User: The target is the archaeal nascent polypeptide-associated complex protein.

Target sequence: MMPAGIDPKQMAKLMKQMGINTNEINASEVIINTEDKRIIIEDPHVVEISVQGQKSYQISGRVREEEKLFSEEDVKMVMEQANCSREEAVKALKETKGDIAEAIMKLQK

Starting antibody Fv, with heavy (HC) and light (LC) chains each numbered sequentially: VH: EVQLQESGPGLAKPSQTLSLTCSVTGSSITLGYWNWIRKFPGNKLEYMGYIKPSGSTYYNPSLKSQISITRDTSKNHYYLQLNSVTTEDTATYYCARNWRLIRRFDVWGTGTTVTVSS VL: DIVLTQSPASLPVSLGQRATISCRASKSVDSSRRSYMHWYQQKPGQPPKPLIYLASNLHSGVPARFSGSGSGTDFTLNIHPVEEEDAATYYCQHTRHTPYTFGGGTKLEIK

Computed backbone of the complex, before any changes:
Amino acid sequence: MMPAGIDPKQMAKLMKQMGINTNEINASEVIINTEDKRIIIEDPHVVEISVQGQKSYQISGRVREEEKLFSEEDVKMVMEQANCSREEAVKALKETKGDIAEAIMKLQK
Amino acid sequence: EVQLQESGPGLAKPSQTLSLTCSVTGSSITLGYWNWIRKFPGNKLEYMGYIKPSGSTYYNPSLKSQISITRDTSKNHYYLQLNSVTTEDTATYYCARNWRLIRRFDVWGTGTTVTVSS
Amino acid sequence: DIVLTQSPASLPVSLGQRATISCRASKSVDSSRRSYMHWYQQKPGQPPKPLIYLASNLHSGVPARFSGSGSGTDFTLNIHPVEEEDAATYYCQHTRHTPYTFGGGTKLEIK
Repeated sequence: MMPAGIDPKQMAKLMKQMGINTNEINASEVIINTEDKRIIIEDPHVVEISVQGQKSYQISGRVREEEKLFSEEDVKMVMEQANCSREEAVKALKETKGDIAEAIMKLQK
Repeated sequence: EVQLQESGPGLAKPSQTLSLTCSVTGSSITLGYWNWIRKFPGNKLEYMGYIKPSGSTYYNPSLKSQISITRDTSKNHYYLQLNSVTTEDTATYYCARNWRLIRRFDVWGTGTTVTVSS
Repeated sequence: DIVLTQSPASLPVSLGQRATISCRASKSVDSSRRSYMHWYQQKPGQPPKPLIYLASNLHSGVPARFSGSGSGTDFTLNIHPVEEEDAATYYCQHTRHTPYTFGGGTKLEIK
């Protein structure tokens, strides 16, 4: 990150002297998958920062979130526990808003 | 139907290791998350930890140096080991199942009471 | 840790009346438009039984006279009308993140 008022060439030189390398990544979006949501960063500015082989990423952009009700792994667990088809498992998970326990209960009646 | 049943010694002495078994029928312990919860005298509940489908565990930091949770998938059992117990570990111990994401406990065992005293 | 404070600790109620139990969290238990707060009923000699999940959803088999509401840090369990079989201790519990914690319990007694 470059402070206001500092010469960019002087900052780049200091970073090289400390063994810090940066690489701008041209990406259309960044997706962060969490347990209960997807975080989508649109039109991102992505800078990869490498310090002695260790990489980190600085990301900015327009943020939106999508609710994540269930995964394919959740579908598989429902199918195995309830001995049902994929379509039945997906339907139950949608009806229970991703609650695996209630989905299994609905299917075992 | 899914049924969970705890078993253990009933009595333990301070400094001993407490070992409990949860026997599970009606579901494979490789599906879902398998937990231990305890209820102290005075009716307070404490979450202890889990073992998940991969076999990896989580332990409440308050118990981290004492607790171990393991399983035997061929017997469909999972276990609690609590090292160096004190009288403060006197409680009713429950096994319970939950699932990814929402994580409320949907099935509980009947509980087993352990008293730690000299 | 998120601390859950239930009130009251003891709640005497006449048959047919409304019982209202409060649970307050020290931090928000919300994520992704969900409140990760749950309610359990426990009778002597029995394990806790699930009642309400995600603040307001009834667990399968739970009578409609049970209802839950709230978001963020403030949650309520309502029982109306109270029936004789509802005498029990009620616990709130969050699963926003580990460690999961429980409220101190509310003992509902029939007058």

Reply: All structures and binding effects here are computed, and none is measured.

User: What happens with HC Leu31 to Phe, HC Gly32 to Gln, HC Arg97 to Ser and LC Ser32 to Asp? Leu31 lies against target Glu80 and Gln81, Gly32 grazes target Met77, Arg97 grazes target Gln81, and Ser32 hydrogen-bonds to target Asp36.

Reply: Predicted affinity decreases, so the starting design remains the incumbent, the best so far. No reliable pose emerges. The new Asp might repel target Asp36, but no change is isolated.

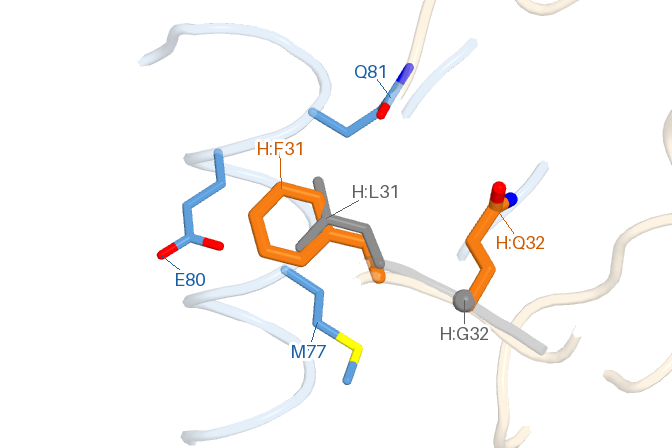
HC Leu31 to Phe and Gly32 to Gln, overlaid on the earlier pose near target Met77, Glu80 and Gln81, with old side chains gray, new ones orange and target residues blue. Only one of the repeated predictions is pictured each time, with dashes for its possible hydrogen bonds; some don't hold up in repeat predictions, and the text doesn't count them.

User: And HC Arg104 to Tyr? This CDR-H3 arginine forms salt bridges with target Asp99 and Glu102.

Reply: The variant is expected to be a weaker binder and is dropped. Its placement is uncertain, but this acidic patch probably needs a positive charge, which tyrosine lacks.

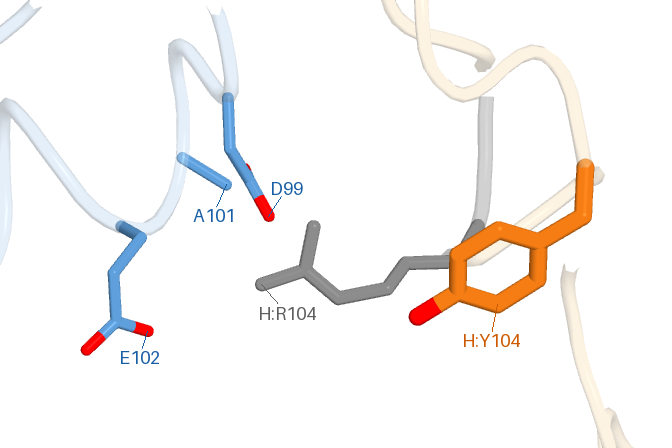
HC Arg104 to Tyr, with target Asp99, Ala101 and Glu102.

User: What about HC Asn98 to Ser, in CDR-H3? The asparagine has no lasting target contact.

Reply: This is computed to be favorable and becomes the incumbent. Serine makes no lasting contact either, so any benefit is presumably indirect, perhaps through loop shape.

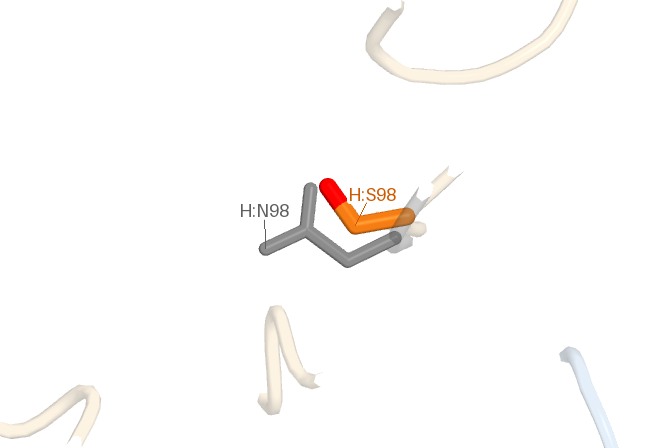
HC Asn98 to Ser, with no target residue near enough to draw.

User: Consider HC Pro53 to Val, HC Arg97 to Ile, LC Ser32 to Leu and LC Ser60 to Asp. Pro53 rests on target Met77, Arg97 brushes target Gln81, and Ser32 brushes target Asp36 and Glu67. Ser60 touches target Met105 and makes a backbone hydrogen bond to target Glu102.

Reply: Predicted affinity decreases sharply, and the incumbent stays. No dependable pose is found. Asp beside target Glu102 could be repulsive, though any of the changes may contribute.

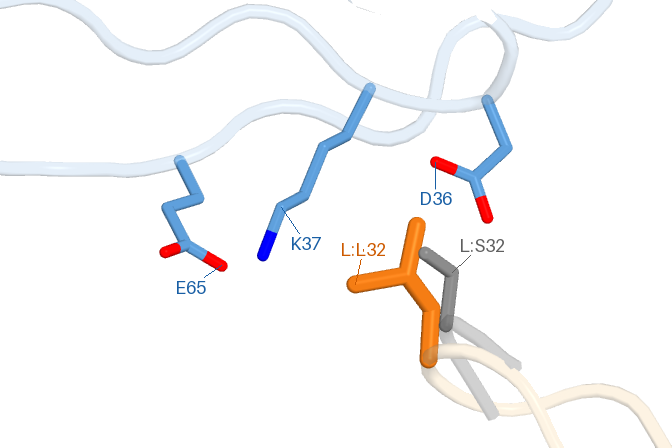
LC Ser32 to Leu, overlaid on the earlier pose near target Asp36, Lys37 and Glu65.

User: How does HC Trp99 to Tyr fare? The tryptophan lies against target Met77, Gln81, Ile100, Ala101 and Ile104.

Reply: Predicted affinity is essentially unchanged, so Trp stays. Tyrosine keeps those contacts except Gln81, suggesting that either aromatic ring suits this largely hydrophobic patch. Elsewhere CDR-H3 gains contacts while CDR-H1 loses some.

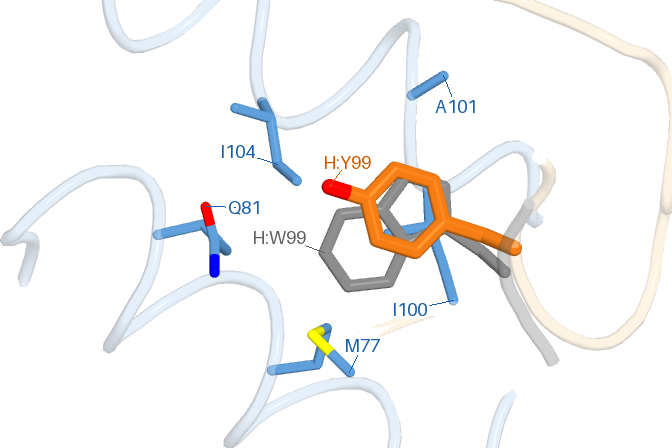
HC Trp99 to Tyr, with target Met77, Gln81, Ile100, Ala101 and Ile104.

User: What of LC Ser32 to Arg with LC Tyr36 to Arg, both in CDR-L1? Ser32 skims target Asp36 and Glu67, and Tyr36 has no persistent contact.

Reply: The variant is expected to be a stronger binder and takes over as incumbent. Arg32 only skims target Glu67 and Lys68, and Arg36 has no persistent contact. The pose shifts, however, bringing HC Leu101 against target Phe70, Asp74 and Gly98. Added positive charge may suit this acidic surface, but neither change can be credited alone.

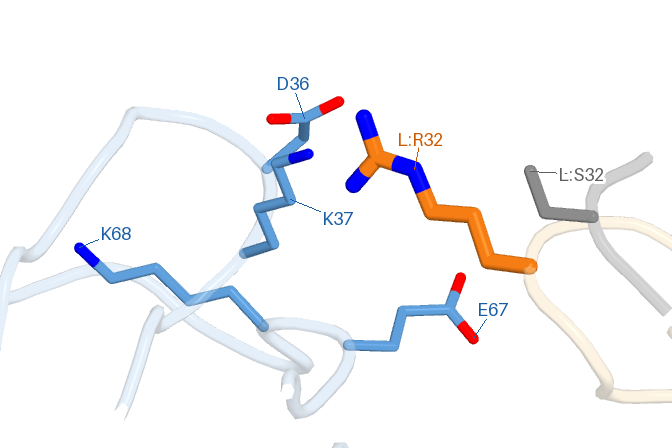
LC Ser32 to Arg, with target Asp36, Lys37, Glu67 and Lys68.

User: And LC Arg33 to Tyr? The arginine only grazes target Glu67.

Reply: Predicted affinity increases, and Tyr is carried forward. It lies along target Glu67, Lys68 and Leu69, while the HC gains polar contacts with target Glu35. An uncharged side chain may settle more easily beside target Lys68 and Leu69.

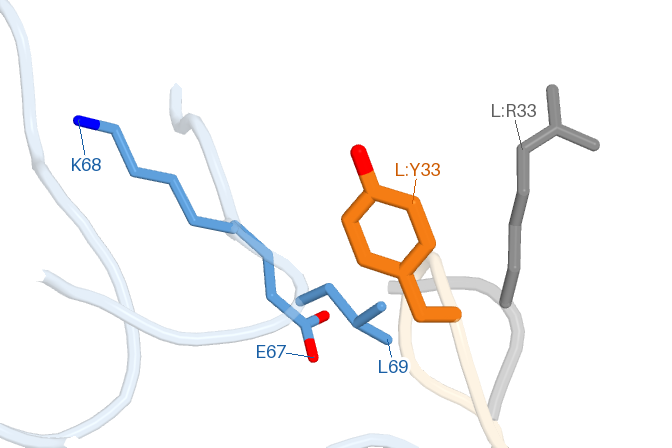
LC Arg33 to Tyr, with the old binder overlaid on the new pose near target Glu67, Lys68 and Leu69.

User: What does HC Leu31 to Phe do alone? This CDR-H1 leucine now just reaches target Met77 and Gln81.

Reply: It is computed to be about neutral, leaving the incumbent in place. The larger ring sits more fully against both residues, which apparently adds little by itself.

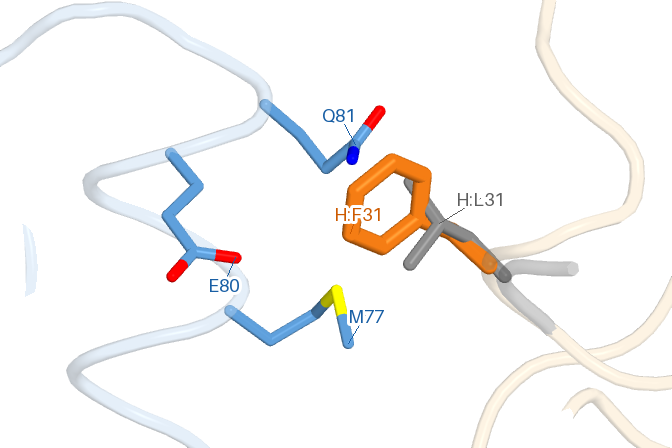
HC Leu31 to Phe, with target Met77, Glu80 and Gln81.

User: How about LC Arg34 to Thr? The arginine forms a salt bridge with target Glu67, hydrogen-bonds to the backbone of target Lys68, Leu69 and Lys97, and leans on Leu69.

Reply: The change is computed to be unfavorable, so Arg stays. Threonine only touches target Lys97. It probably lacks the reach and charge to tie these stretches of the target together.

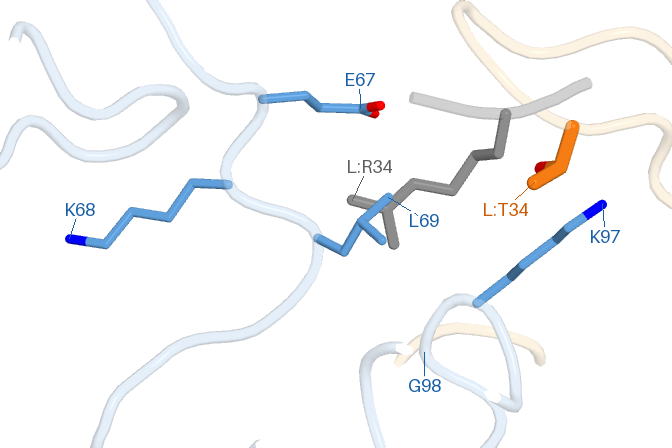
LC Arg34 to Thr, with target Glu67, Lys68, Leu69, Lys97 and Gly98.

User: And LC Tyr33 to Val? The ring covers target Glu67, Lys68 and Leu69.

Reply: Predicted affinity holds about level, and the incumbent keeps Tyr. Valine still touches target Glu67 and Leu69, although LC Arg34 loses its bond to target Lys68 and LC Arg36 loses a salt bridge to target Glu67. The ring seems dispensable, so the earlier gain may have come from removing arginine.

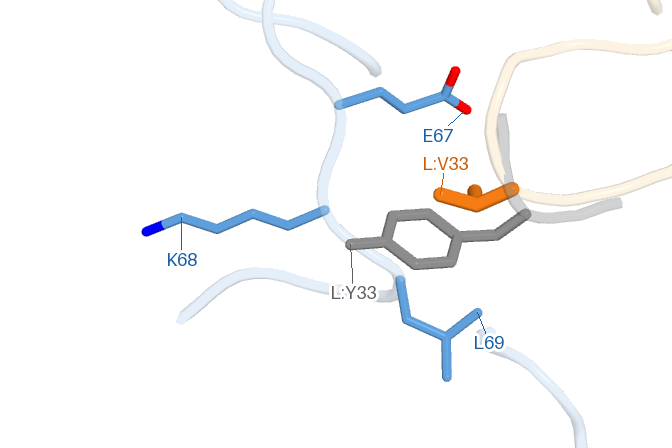
LC Tyr33 to Val, with target Glu67, Lys68 and Leu69.

User: Suppose HC Leu31 to Phe and LC Tyr33 to Val join LC Ser31 to Thr and LC Arg32 to Ser. Leu31 and Tyr33 sit as before, Ser31 hydrogen-bonds to target Glu67, and Arg32 rests on that glutamate and bonds to it through the backbone.

Reply: This variant is expected to be a stronger binder, and all its changes enter the incumbent. Thr31 keeps the hydrogen bond and adds packing on target Glu67, which Val33 touches and Ser32 grazes. HC Phe31 lies against target Met77 and Gln81. Since Phe and Val were each computed as neutral, the gain may come from Thr31, Ser32 or the combination.

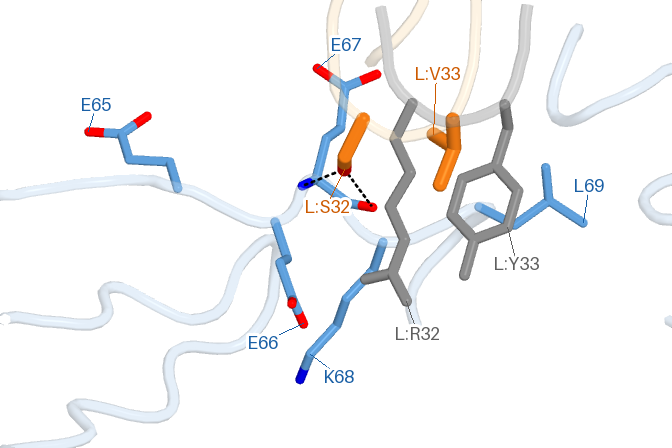
LC Tyr33 to Val and Arg32 to Ser, with target Glu65 through Leu69.

User: What about LC Arg34 to Glu with LC Asn57 to Phe? Arg34 still holds target Glu67 and the nearby backbone, while Asn57 brushes target Lys97.

Reply: Predicted affinity decreases steeply, and both are discarded. There is no trustworthy pose. Reversing the charge beside target Glu67 is a likely cause, consistent with the Thr result, though Phe may contribute.

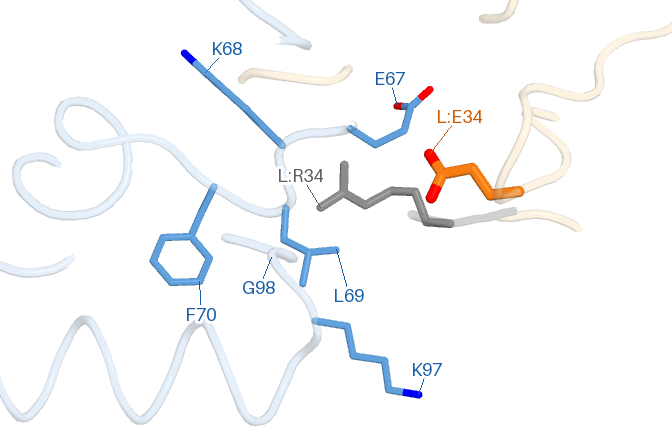
LC Arg34 to Glu, with target Glu67 through Phe70, Lys97 and Gly98.

User: Take HC Arg100 to Gly, HC Ile102 to Leu, LC Ser32 to Lys and LC Tyr53 to Phe. Arg100 hydrogen-bonds to target Ser71 and pairs with target Glu73 and Asp74. Ile102 touches target Gly98 and Asp99, Ser32 grazes target Glu67, and framework Tyr53 meets target Thr96, Asp99 and Glu102.

Reply: The set is computed to be strongly unfavorable, so the incumbent stands. With no reliable pose, the loss of Arg100's salt bridges is only a plausible explanation.

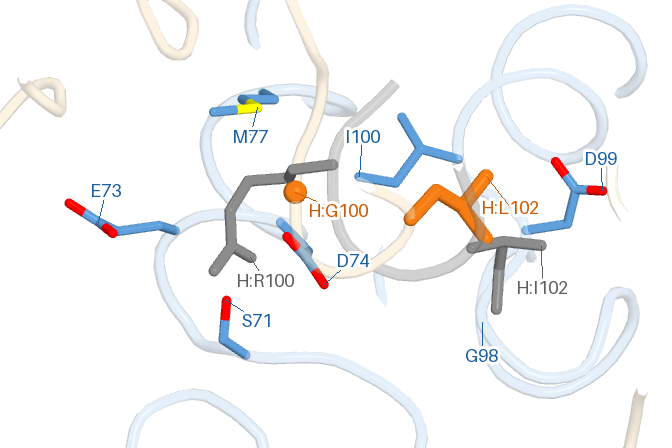
HC Arg100 to Gly and Ile102 to Leu, with target Ser71, Glu73, Asp74, Gly98 and Asp99.

User: And HC Leu101 to Ile with LC Arg36 to Tyr? Leu101 nestles against target Phe70, Asp74 and Gly98, and Arg36 forms a salt bridge with target Glu67.

Reply: A much weaker binder is expected, and neither change is kept. The pose is unresolved. Isoleucine's branching may fit poorly, the lost charge may matter, or both.

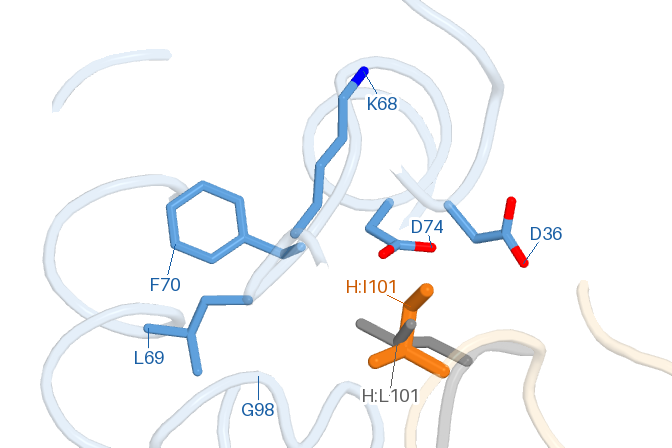
HC Leu101 to Ile, with target Phe70, Asp74 and Gly98.

User: What happens with HC Phe31 to Leu, HC Asp106 to Arg, LC Val33 to Lys and LC Tyr53 to Leu? Their target contacts are Met77 and Gln81 for Phe31, Ala101 for Asp106, Glu67 for Val33, and Thr96, Asp99 and Glu102 for Tyr53.

Reply: Predicted affinity decreases greatly, leaving the incumbent unchanged. No credible pose appears. Lysine restores a positive charge at LC position 33, which may be unhelpful, but the effects cannot be separated.

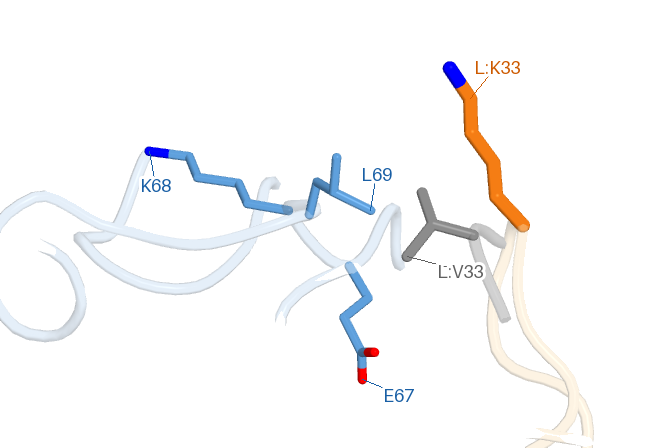
LC Val33 to Lys, overlaid on the earlier pose near target Glu67, Lys68 and Leu69.

User: Which design is best overall?

Reply: The incumbent, which is expected to be a much stronger binder than the start, with a moderately confident interface. It carries HC Leu31 to Phe, HC Asn98 to Ser, LC Ser31 to Thr, LC Arg33 to Val and LC Tyr36 to Arg.

Final sequence: VH: EVQLQESGPGLAKPSQTLSLTCSVTGSSITFGYWNWIRKFPGNKLEYMGYIKPSGSTYYNPSLKSQISITRDTSKNHYYLQLNSVTTEDTATYYCARSWRLIRRFDVWGTGTTVTVSS VL: DIVLTQSPASLPVSLGQRATISCRASKSVDTSVRSRMHWYQQKPGQPPKPLIYLASNLHSGVPARFSGSGSGTDFTLNIHPVEEEDAATYYCQHTRHTPYTFGGGTKLEIK

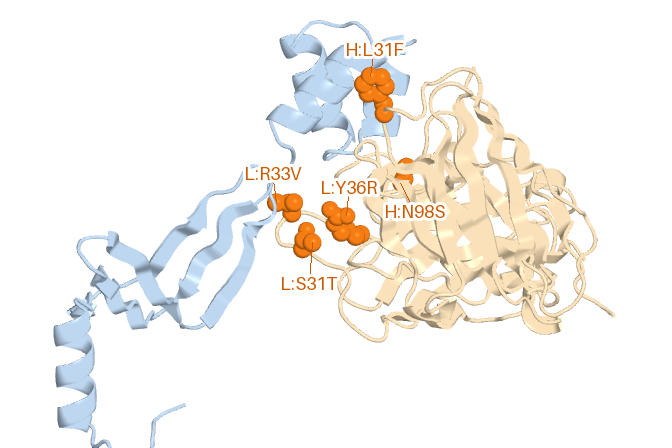
The final complex, with the target pale blue, the binder pale orange and side chains that differ from the start as orange spheres.

User: What does this target want from a binder?

Reply: The predictions favor arginines facing its acidic patches: HC Arg104 at target Asp99 and Glu102, and LC Arg34 at target Glu67 and the nearby backbone. HC Arg100, at target Glu73 and Asp74, and LC Arg36, at target Glu67, fit that pattern but were changed only in combinations.

They also favor an aromatic at HC 99 over target Met77, Ile100, Ala101 and Ile104, Ser at HC 98, and uncharged Tyr or Val at LC 33. HC Leu101 and Ile102 and LC Thr31 and Tyr53 supply further modelled packing, though their individual worth is untested. The predictions argue against removing the bridging arginines and, less certainly, against placing acidic side chains beside the target's own.